# Side-chain recognition between a minibinder and an archaeal AAA domain protein

The starting design was a 63-residue, three-helix minibinder that lay against a largely helical face of its target, an AAA domain-containing protein from Nitrososphaerota. All structures and binding outcomes described here are computational predictions, not measurements.

Target sequence: MKQVITFHSYKGGTGKTTLAANLAALLAKNGNNVCIVDIDVYAPSLHAYFGDIVQNKIKNTLNDYIVGACGVDDLLVQITPIQQLSEKGSLAGKIIGCFASPKREDILKIEGVKEDKNRMSMLKRFINFREELIEKNDIDYVIMDSSPGIRFWAINALALSDIVFLTLKMGDMDIGGTKMIANEILAQFKEQGNTKYYLLLNRIAGYCIPYLQIEQSHENHSEENYSTLTPVADDFIKKLSSDTGIDVMTSIPCYCDIQFAQKEYLTVLGEPDHPFSQQIDHLKTLIEI

Starting binder sequence: SRSRLKLLLAIAYLLEYNIAYRRGEVEESEVRRVLEYLLEEGDDLSDEDREVLRRIYRKFSRR

The two are predicted to dock like this:
Amino acid sequence: MKQVITFHSYKGGTGKTTLAANLAALLAKNGNNVCIVDIDVYAPSLHAYFGDIVQNKIKNTLNDYIVGACGVDDLLVQITPIQQLSEKGSLAGKIIGCFASPKREDILKIEGVKEDKNRMSMLKRFINFREELIEKNDIDYVIMDSSPGIRFWAINALALSDIVFLTLKMGDMDIGGTKMIANEILAQFKEQGNTKYYLLLNRIAGYCIPYLQIEQSHENHSEENYSTLTPVADDFIKKLSSDTGIDVMTSIPCYCDIQFAQKEYLTVLGEPDHPFSQQIDHLKTLIEI
Amino acid sequence: SRSRLKLLLAIAYLLEYNIAYRRGEVEESEVRRVLEYLLEEGDDLSDEDREVLRRIYRKFSRR
């Protein structure tokens, strides 16, 4: 099944890029052709998961394409084979990449287009981009890593998506901003399309110190299991789903070895049995049926 | 369908201006200008599609 999937958040620091990169790698490992699209222009980090050399391969940006300066084929960066993989981590499918420009001048050029006709022309080129990836380049999955907030790239990626993973942390501003996106933006698209929406509660506080918590709980918890450590109350989840009109998919713990790693790492490839990798497997099942 | 994607992008464009208006970044007249452009010069929108756009515009004008 061919699908466009967007990871989005109201604020930065939610871990959405980690989720997007690992889902792409898992799909490719399973034999799919995947295009990653980095439109997080204020904190672009998707390339770092696939090797430092990726930035040197960027010929043209999505900004060049959207203003008519190049074609889709000029955007494509070959990412597989991933130089960091051992032979055990080779992928049956492939990954290609497309990248929006993080340069201030390029961002302002897009955002400075005020004439309605020119603005709509750029949006039509974004539709064409989507269709050329799927039809001409034999891409099974397009995975967009969106800019936080509701600027040009973000709102239009949401409009073009088949699946949206709306990622948030448990902070009051993150929750408030997520409710605003859900009720003022996504609700309008939801009435007019078949897009599936999921909330991802990511990097839940309280999981990041497993060593100290394990040692301190040693004396008091002979029968403790992970279900008693669920970080988010059912009542909160139900209220969040009711307030947004969007299902909460799951709560994803903050895993210290991932959160504080010195380098970006594709956990689903290197450590397929890691609890984080099992969360990515769950995301994959949602997009497959 | 391509027709549905065109409507969704028209909605996105109108919403961009609705949000900017609520933040004080543009005047209501700019939002109305965008609505009128989408209704008159936009793609092959149905009468139902046009009413969707009008409904979205009316929702923010009450705020």

Helix 1 made most of the contacts. Its Leu5, Leu8, Leu9, Ala12, Leu15 and Ile19 covered a nonpolar strip that included target Leu123, Ile127, Ile155, Leu160, Ile185 and Phe189. Helix 2 lay beside target Asp116 and Met120, and helix 3 beside target Gln188 and Gln192. Salt bridges bordered the site, including binder Arg2 with Glu131, Arg22 with Glu184 and Arg33 with Asp116.

Each mutant was made from, and compared with, the best design so far, called the current lead. Below, residues numbered above 100 belong to the target, and the rest to the binder unless marked otherwise.

## L5N, Y13W and E16Y

The calculation favored L5N, Y13W and E16Y together, and this mutant became the current lead. All three lay in helix 1. Trp13 gave up the tyrosine's hydrogen bond to Asp116 but reached farther, to Leu123 and Phe152. Tyr16 exchanged a salt bridge with Arg119 for packing against Arg151, Phe152 and Ile155, while Tyr17 formed a hydrogen bond to Arg119. Asn5 retained only Leu160 of the leucine's partners. Broader aromatic coverage around Phe152 plausibly outweighed the losses, although no edit was tested alone.

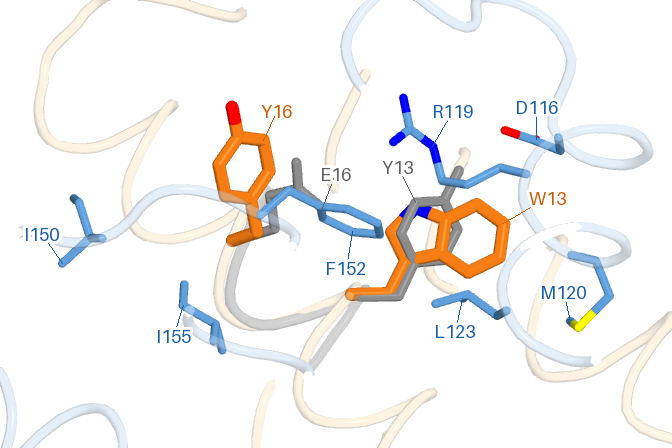
Y13W and E16Y beside target Asp116, Arg119, Phe152 and Ile155, with old side chains gray, new ones orange and target residues blue. Here and below, any dashes link polar atoms that lie close in one sampled model; the text follows the consensus of the predictions, so the two can differ.

## L8F and L9Y

Combining L8F with L9Y was strongly disfavored. Both rings found additional partners, Phe8 reaching Gln192 and Gly193, and Tyr9 reaching Phe126 and Ala159. However, position 9 left Asn156, and Ala12 lost Asn156 and Phe189. The rigid rings may have kept the middle of helix 1 from seating closely.

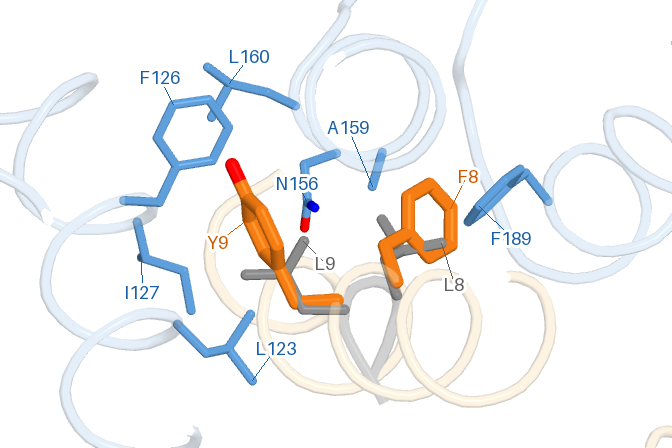
L9Y and L8F among target Leu123, Phe126, Ile127, Ala159 and Phe189.

## R4H and K6L

R4H with K6L was favored by the calculation and was carried into the current lead. Near the start of helix 1, Arg4 and Lys6 had only grazed the target. His4 now rested on Gln192 and hydrogen-bonded to its backbone, while Leu6 packed against Ile127, a natural partner for a nonpolar side chain. Lys59 also paired with Glu191. Firmer contacts at this end of the helix may have offset losses elsewhere, including the Tyr17 hydrogen bond.

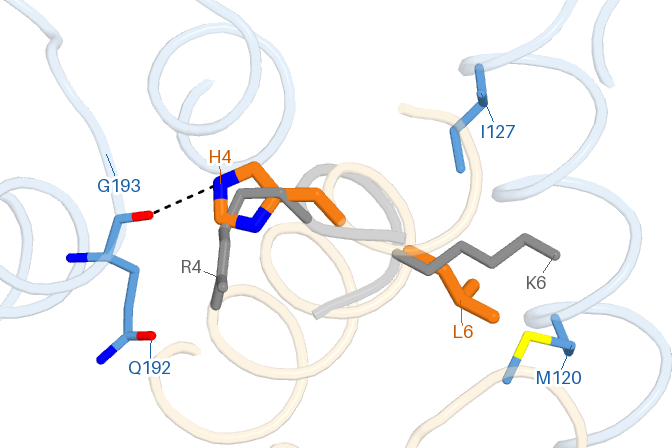
R4H and K6L with target Met120, Ile127, Gln192 and Gly193.

## R2N, Y16V and R33E

The mutant carrying R2N, Y16V and R33E was disfavored. Asn2 stayed on Ile127 but lacked the salt bridge to Glu131, and the smaller Val16 no longer reached Arg151. In helix 2, Glu33 abolished the pairing with Asp116 and put a negative charge near Glu115. A new bridge from Glu30 to Lys114 apparently did not compensate.

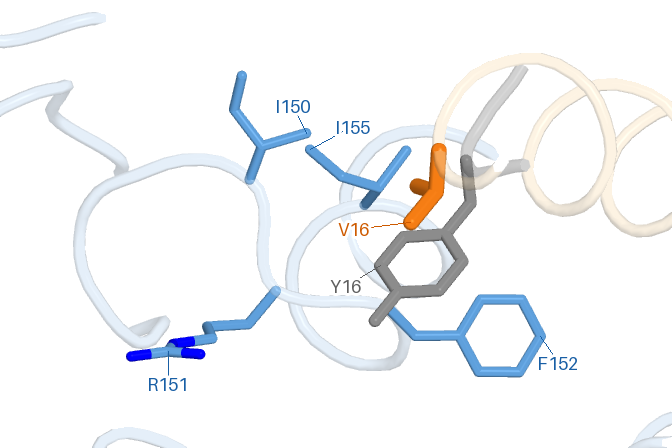
Y16V beside target Ile150, Arg151, Phe152 and Ile155.

## R2D and A12M

The calculation came out heavily against R2D plus A12M. Asp2 replaced the attraction to Glu131 with likely repulsion. Met12 added Ala159 and Ile185 to the alanine's partners, but Leu8 lost Ala159 and Leu160, and Leu15 lost Phe189, suggesting that the longer side chain displaced its neighbors. Either edit could have been responsible.

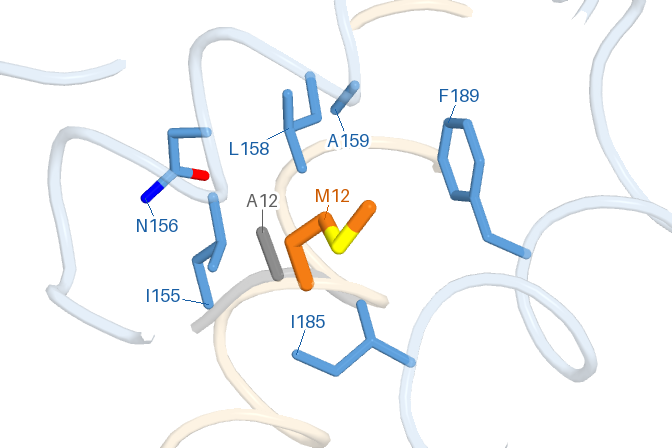
A12M among target Ile155, Ala159, Ile185 and Phe189.

## R2H, W13Q and R33Y

R2H, W13Q and R33Y were disfavored as a group. His2 and Tyr33 still touched the target, but neither preserved its arginine's salt bridge. Gln13 hydrogen-bonded to Asn156 and kept Leu123, while surrendering Asp116, Arg119, Met120 and Phe152. The new polar contact was probably a poor exchange for the indole's broad surface and the ion pairs.

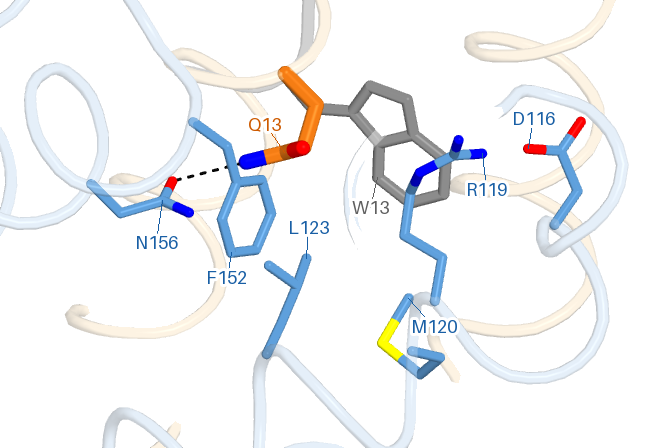
W13Q with target Asp116, Arg119, Met120, Leu123, Phe152 and Asn156.

## N5L, L7A and R23M

Restoring leucine through N5L, alongside L7A and R23M, was strongly disfavored. Leu5 touched Ile127 and Arg130, whereas Asn5 had touched Ile127 and Leu160. Ala7 and Met23 lost their predecessors' faint contacts, with Gln192 and with target Tyr10 and Ile150, respectively. Nearby, His4 stopped packing on Gln192, and Leu8 left Ala159 and Leu160. Helix 1 may have shifted, but these changes did not clearly explain so large a penalty.

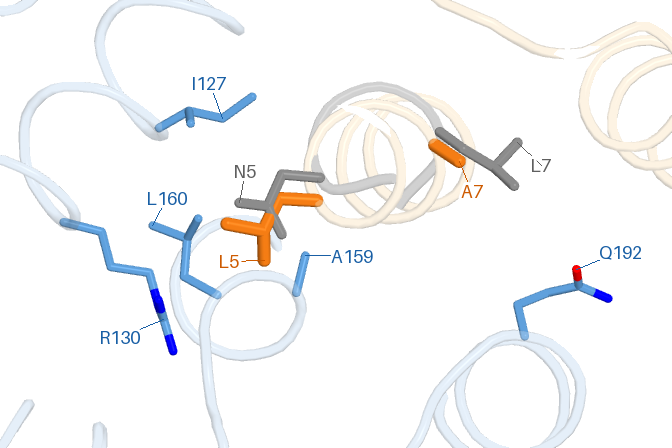
N5L and L7A with target Ile127, Arg130, Leu160 and Gln192.

## H4R, Y37M and L38F

The calculation disfavored the combination of H4R, Y37M and L38F. Locally, each looked productive: Arg4 added a hydrogen bond to Gln192, and in helix 2 Met37 reached Arg119 while Phe38 settled on Met120 and Leu123. Yet Trp13 lost Asp116 and Met120, so the new helix 2 side chains may have competed for surface that the tryptophan already covered.

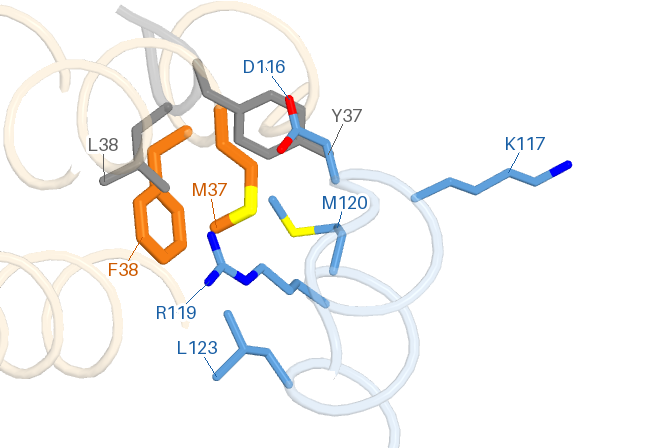
Y37M and L38F beside target Asp116, Arg119, Met120 and Leu123.

## L15D, Y16H and R33E

L15D, Y16H and R33E together were severely disfavored, and the model could not place this mutant reliably. Leu15 had rested on Ile185, Gln188 and Phe189, a mostly nonpolar patch where burying a carboxylate would be costly. The other edits shrank the ring beside Phe152 and reversed the charge facing Asp116. These were plausible liabilities, but no dependable structure could confirm them.

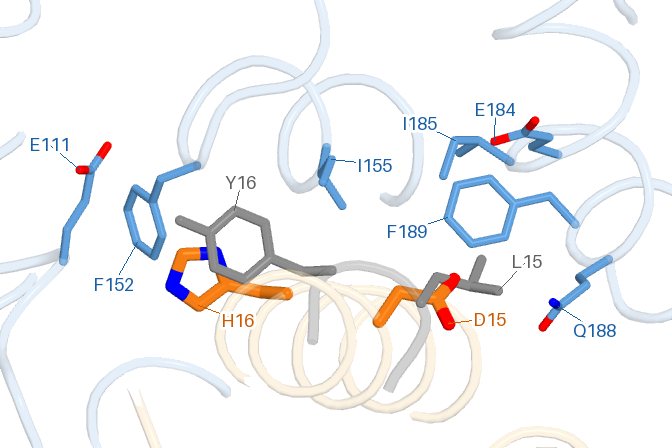
L15D and Y16H with target Phe152, Ile155, Ile185, Gln188 and Phe189.

## L6S and I19V

A large penalty in the calculation followed L6S with I19V. Both trimmed nonpolar side chains, at opposite ends of helix 1. Ser6 merely brushed Ile127, and Val19 kept Ile150 but fell short of Ile185. Arg2 also lost its bridge to Glu131, although Asn5 gained a hydrogen bond there. The helix probably became less secure at both ends.

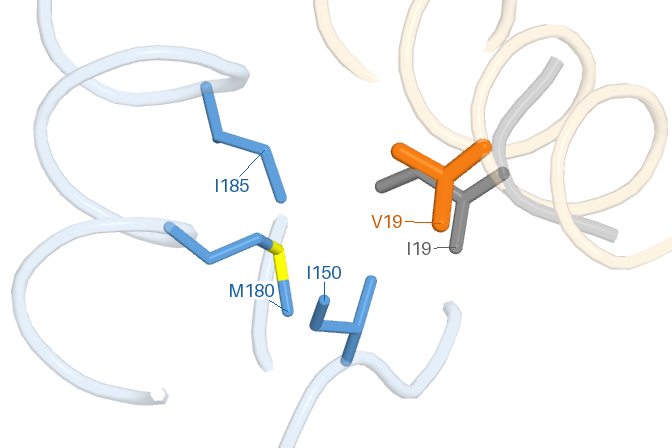
I19V beside target Ile150, Met180 and Ile185.

## L9W, A12W and R33H

The mutant bearing L9W, A12W and R33H was heavily disfavored and yielded no trustworthy binding geometry. Leu9 had fitted among Leu123, Ile127, Asn156 and Leu160, and Ala12 against Ile155 and Phe189. Tryptophans were probably too bulky for these close quarters, while histidine would be a weak substitute for arginine opposite Asp116.

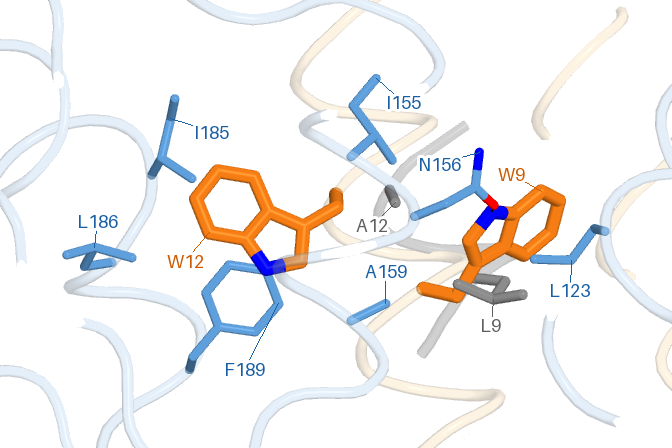
L9W and A12W among target Leu123, Ile155, Asn156, Ala159 and Phe189.

## L8M, Y17T and Y37F

With L8M, Y17T and Y37F, the calculation favored the mutant, which took over as the current lead. Met8 kept Ala159 and traded Leu160 for Phe189, perhaps helped by its flexible, unbranched side chain. Thr17 dropped a marginal contact with Arg119. Phe37, lacking the tyrosine hydroxyl, retained Asp116 and Met120 and added Lys117, while Leu6 gained Lys124. The improvement could not be assigned to one edit.

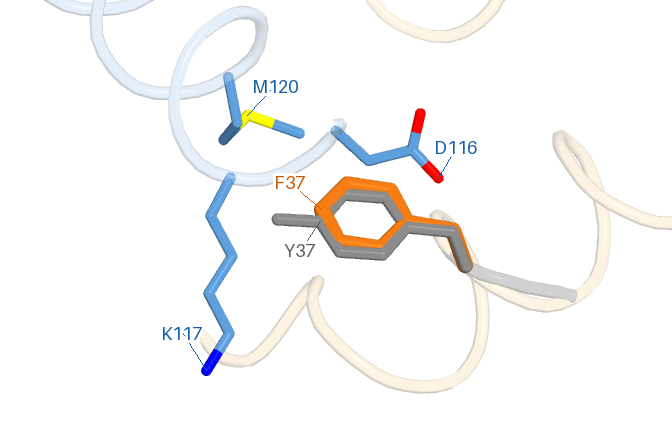
Y37F beside target Asp116, Lys117 and Met120.

## K59N and R63L

The calculation was essentially indifferent to K59N with R63L, so the current lead stood. Asn59 in helix 3 lost the salt bridge to Glu191, and the terminal residue 63 had no lasting target contact in either form. That peripheral bridge appeared to contribute little.

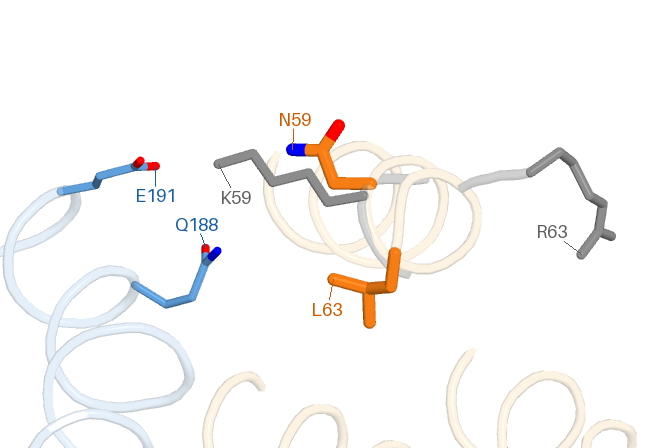
K59N and R63L with target Gln188 and Glu191.

## L45F, F60Q and R63L

L45F, F60Q and R63L were neither favored nor disfavored, and were not kept. Phe45 reached from a loop to Met120, which the leucine had not steadily touched, and Arg55 paired with Glu191. Positions 60 and 63 stayed off the target. The added contacts brought no evident predicted gain.

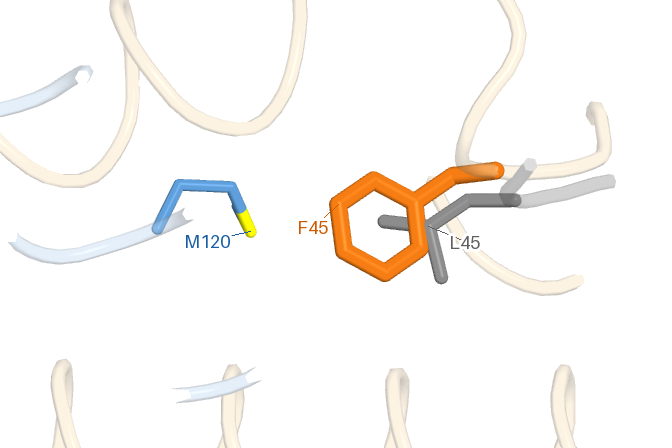
L45F beside target Met120.

## L45F and F60Q

Without the terminal edit, L45F and F60Q again came out level with the current lead, suggesting that R63L had mattered little. Phe45 once more touched Met120, but Trp13 lost that contact, so coverage may simply have passed between side chains.

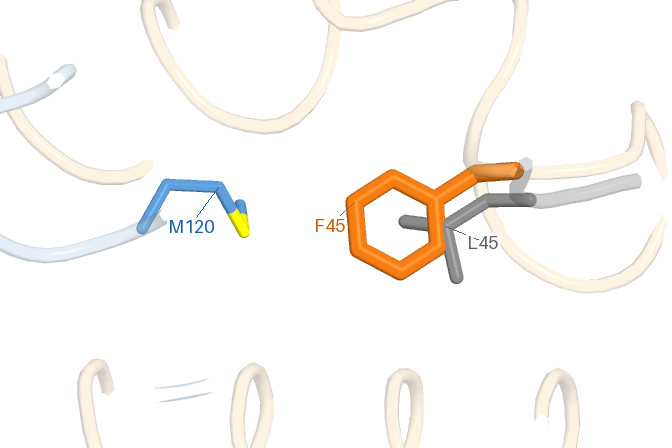
L45F with target Met120.

## L15I and F60Q

Pairing L15I with F60Q made no appreciable difference to the calculation. Ile15 held Ile185 and Gln188 but missed Phe189, and Gln60 remained clear of the target. Lys124 lost its contact with Leu6 and paired with Asp43. The change in branching at position 15 seemed tolerable.

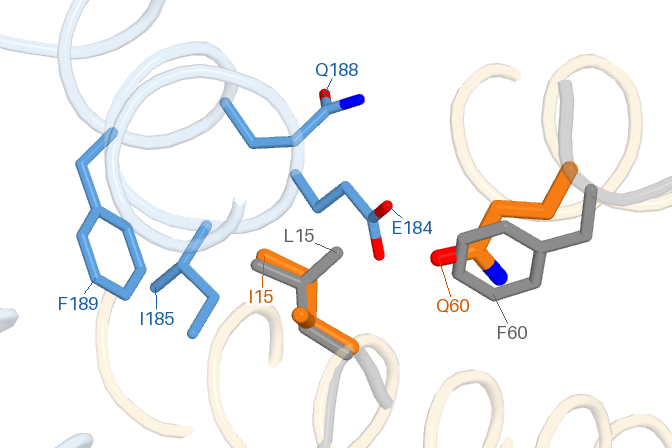
L15I and F60Q with target Glu184, Ile185, Gln188 and Phe189.

## L15I and K59N

L15I with K59N was likewise neutral and left the current lead in place. Ile15 again missed Phe189, and Asn59 again gave up Glu191. Both losses appeared affordable, as in the earlier combinations.

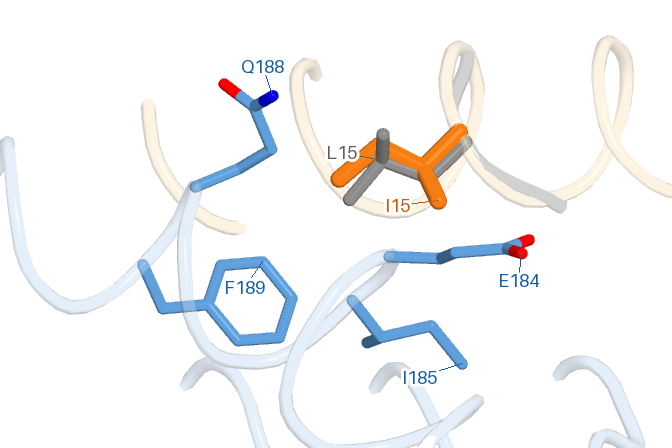
L15I beside target Glu184, Ile185, Gln188 and Phe189.

## The final design

The best design overall was the mutant that introduced L8M, Y17T and Y37F, on top of R4H, L5N, K6L, Y13W and E16Y. The calculation favored it by a wide margin over the start and modelled its interface with confidence.

Final binder sequence: SRSHNLLMLAIAWLLYTNIAYRRGEVEESEVRRVLEFLLEEGDDLSDEDREVLRRIYRKFSRR

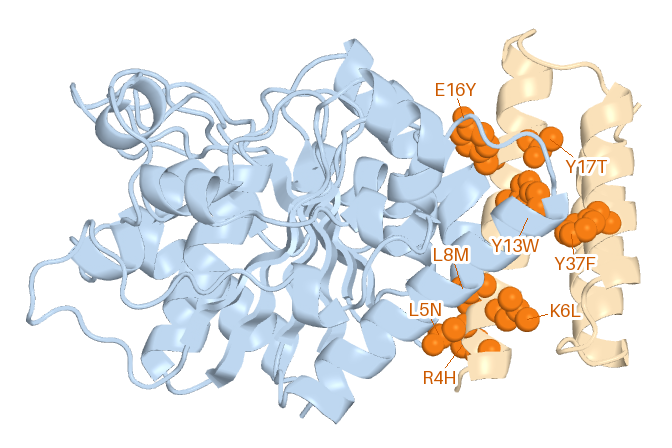
The final complex, with the target pale blue, the binder pale orange and side chains that differ from the start as orange spheres.

## What the target wants from a binder

The predictions favored a closely seated helix 1 with side chains sized to their sites, although grouped edits made each preference an inference. Its center suited methionine at 8 against Ala159 and Phe189, leucine at 9 between Leu123 and Leu160, and a small alanine at 12. Large aromatics suited 13 and 16, around Phe152. Aliphatic residues completed the strip: leucine at 6 on Ile127, leucine or isoleucine at 15, and isoleucine at 19 on Ile150 and Ile185.

At the margins, the favored design carried His4, Asn5, Phe37 on Met120, and arginines at 2 and 33 facing Glu131 and Asp116. Every mutant that replaced either arginine was disfavored, whereas the bridge from Lys59 seemed dispensable and edits at 45, 60 and 63 offered nothing.

The predictions argued against extra bulk at 9 and 12, acidic residues at 2, 15 and 33, trimming 6, 13, 16 or 19, and crowding Trp13 from helix 2. Added contacts were a poor guide when neighboring side chains lost theirs.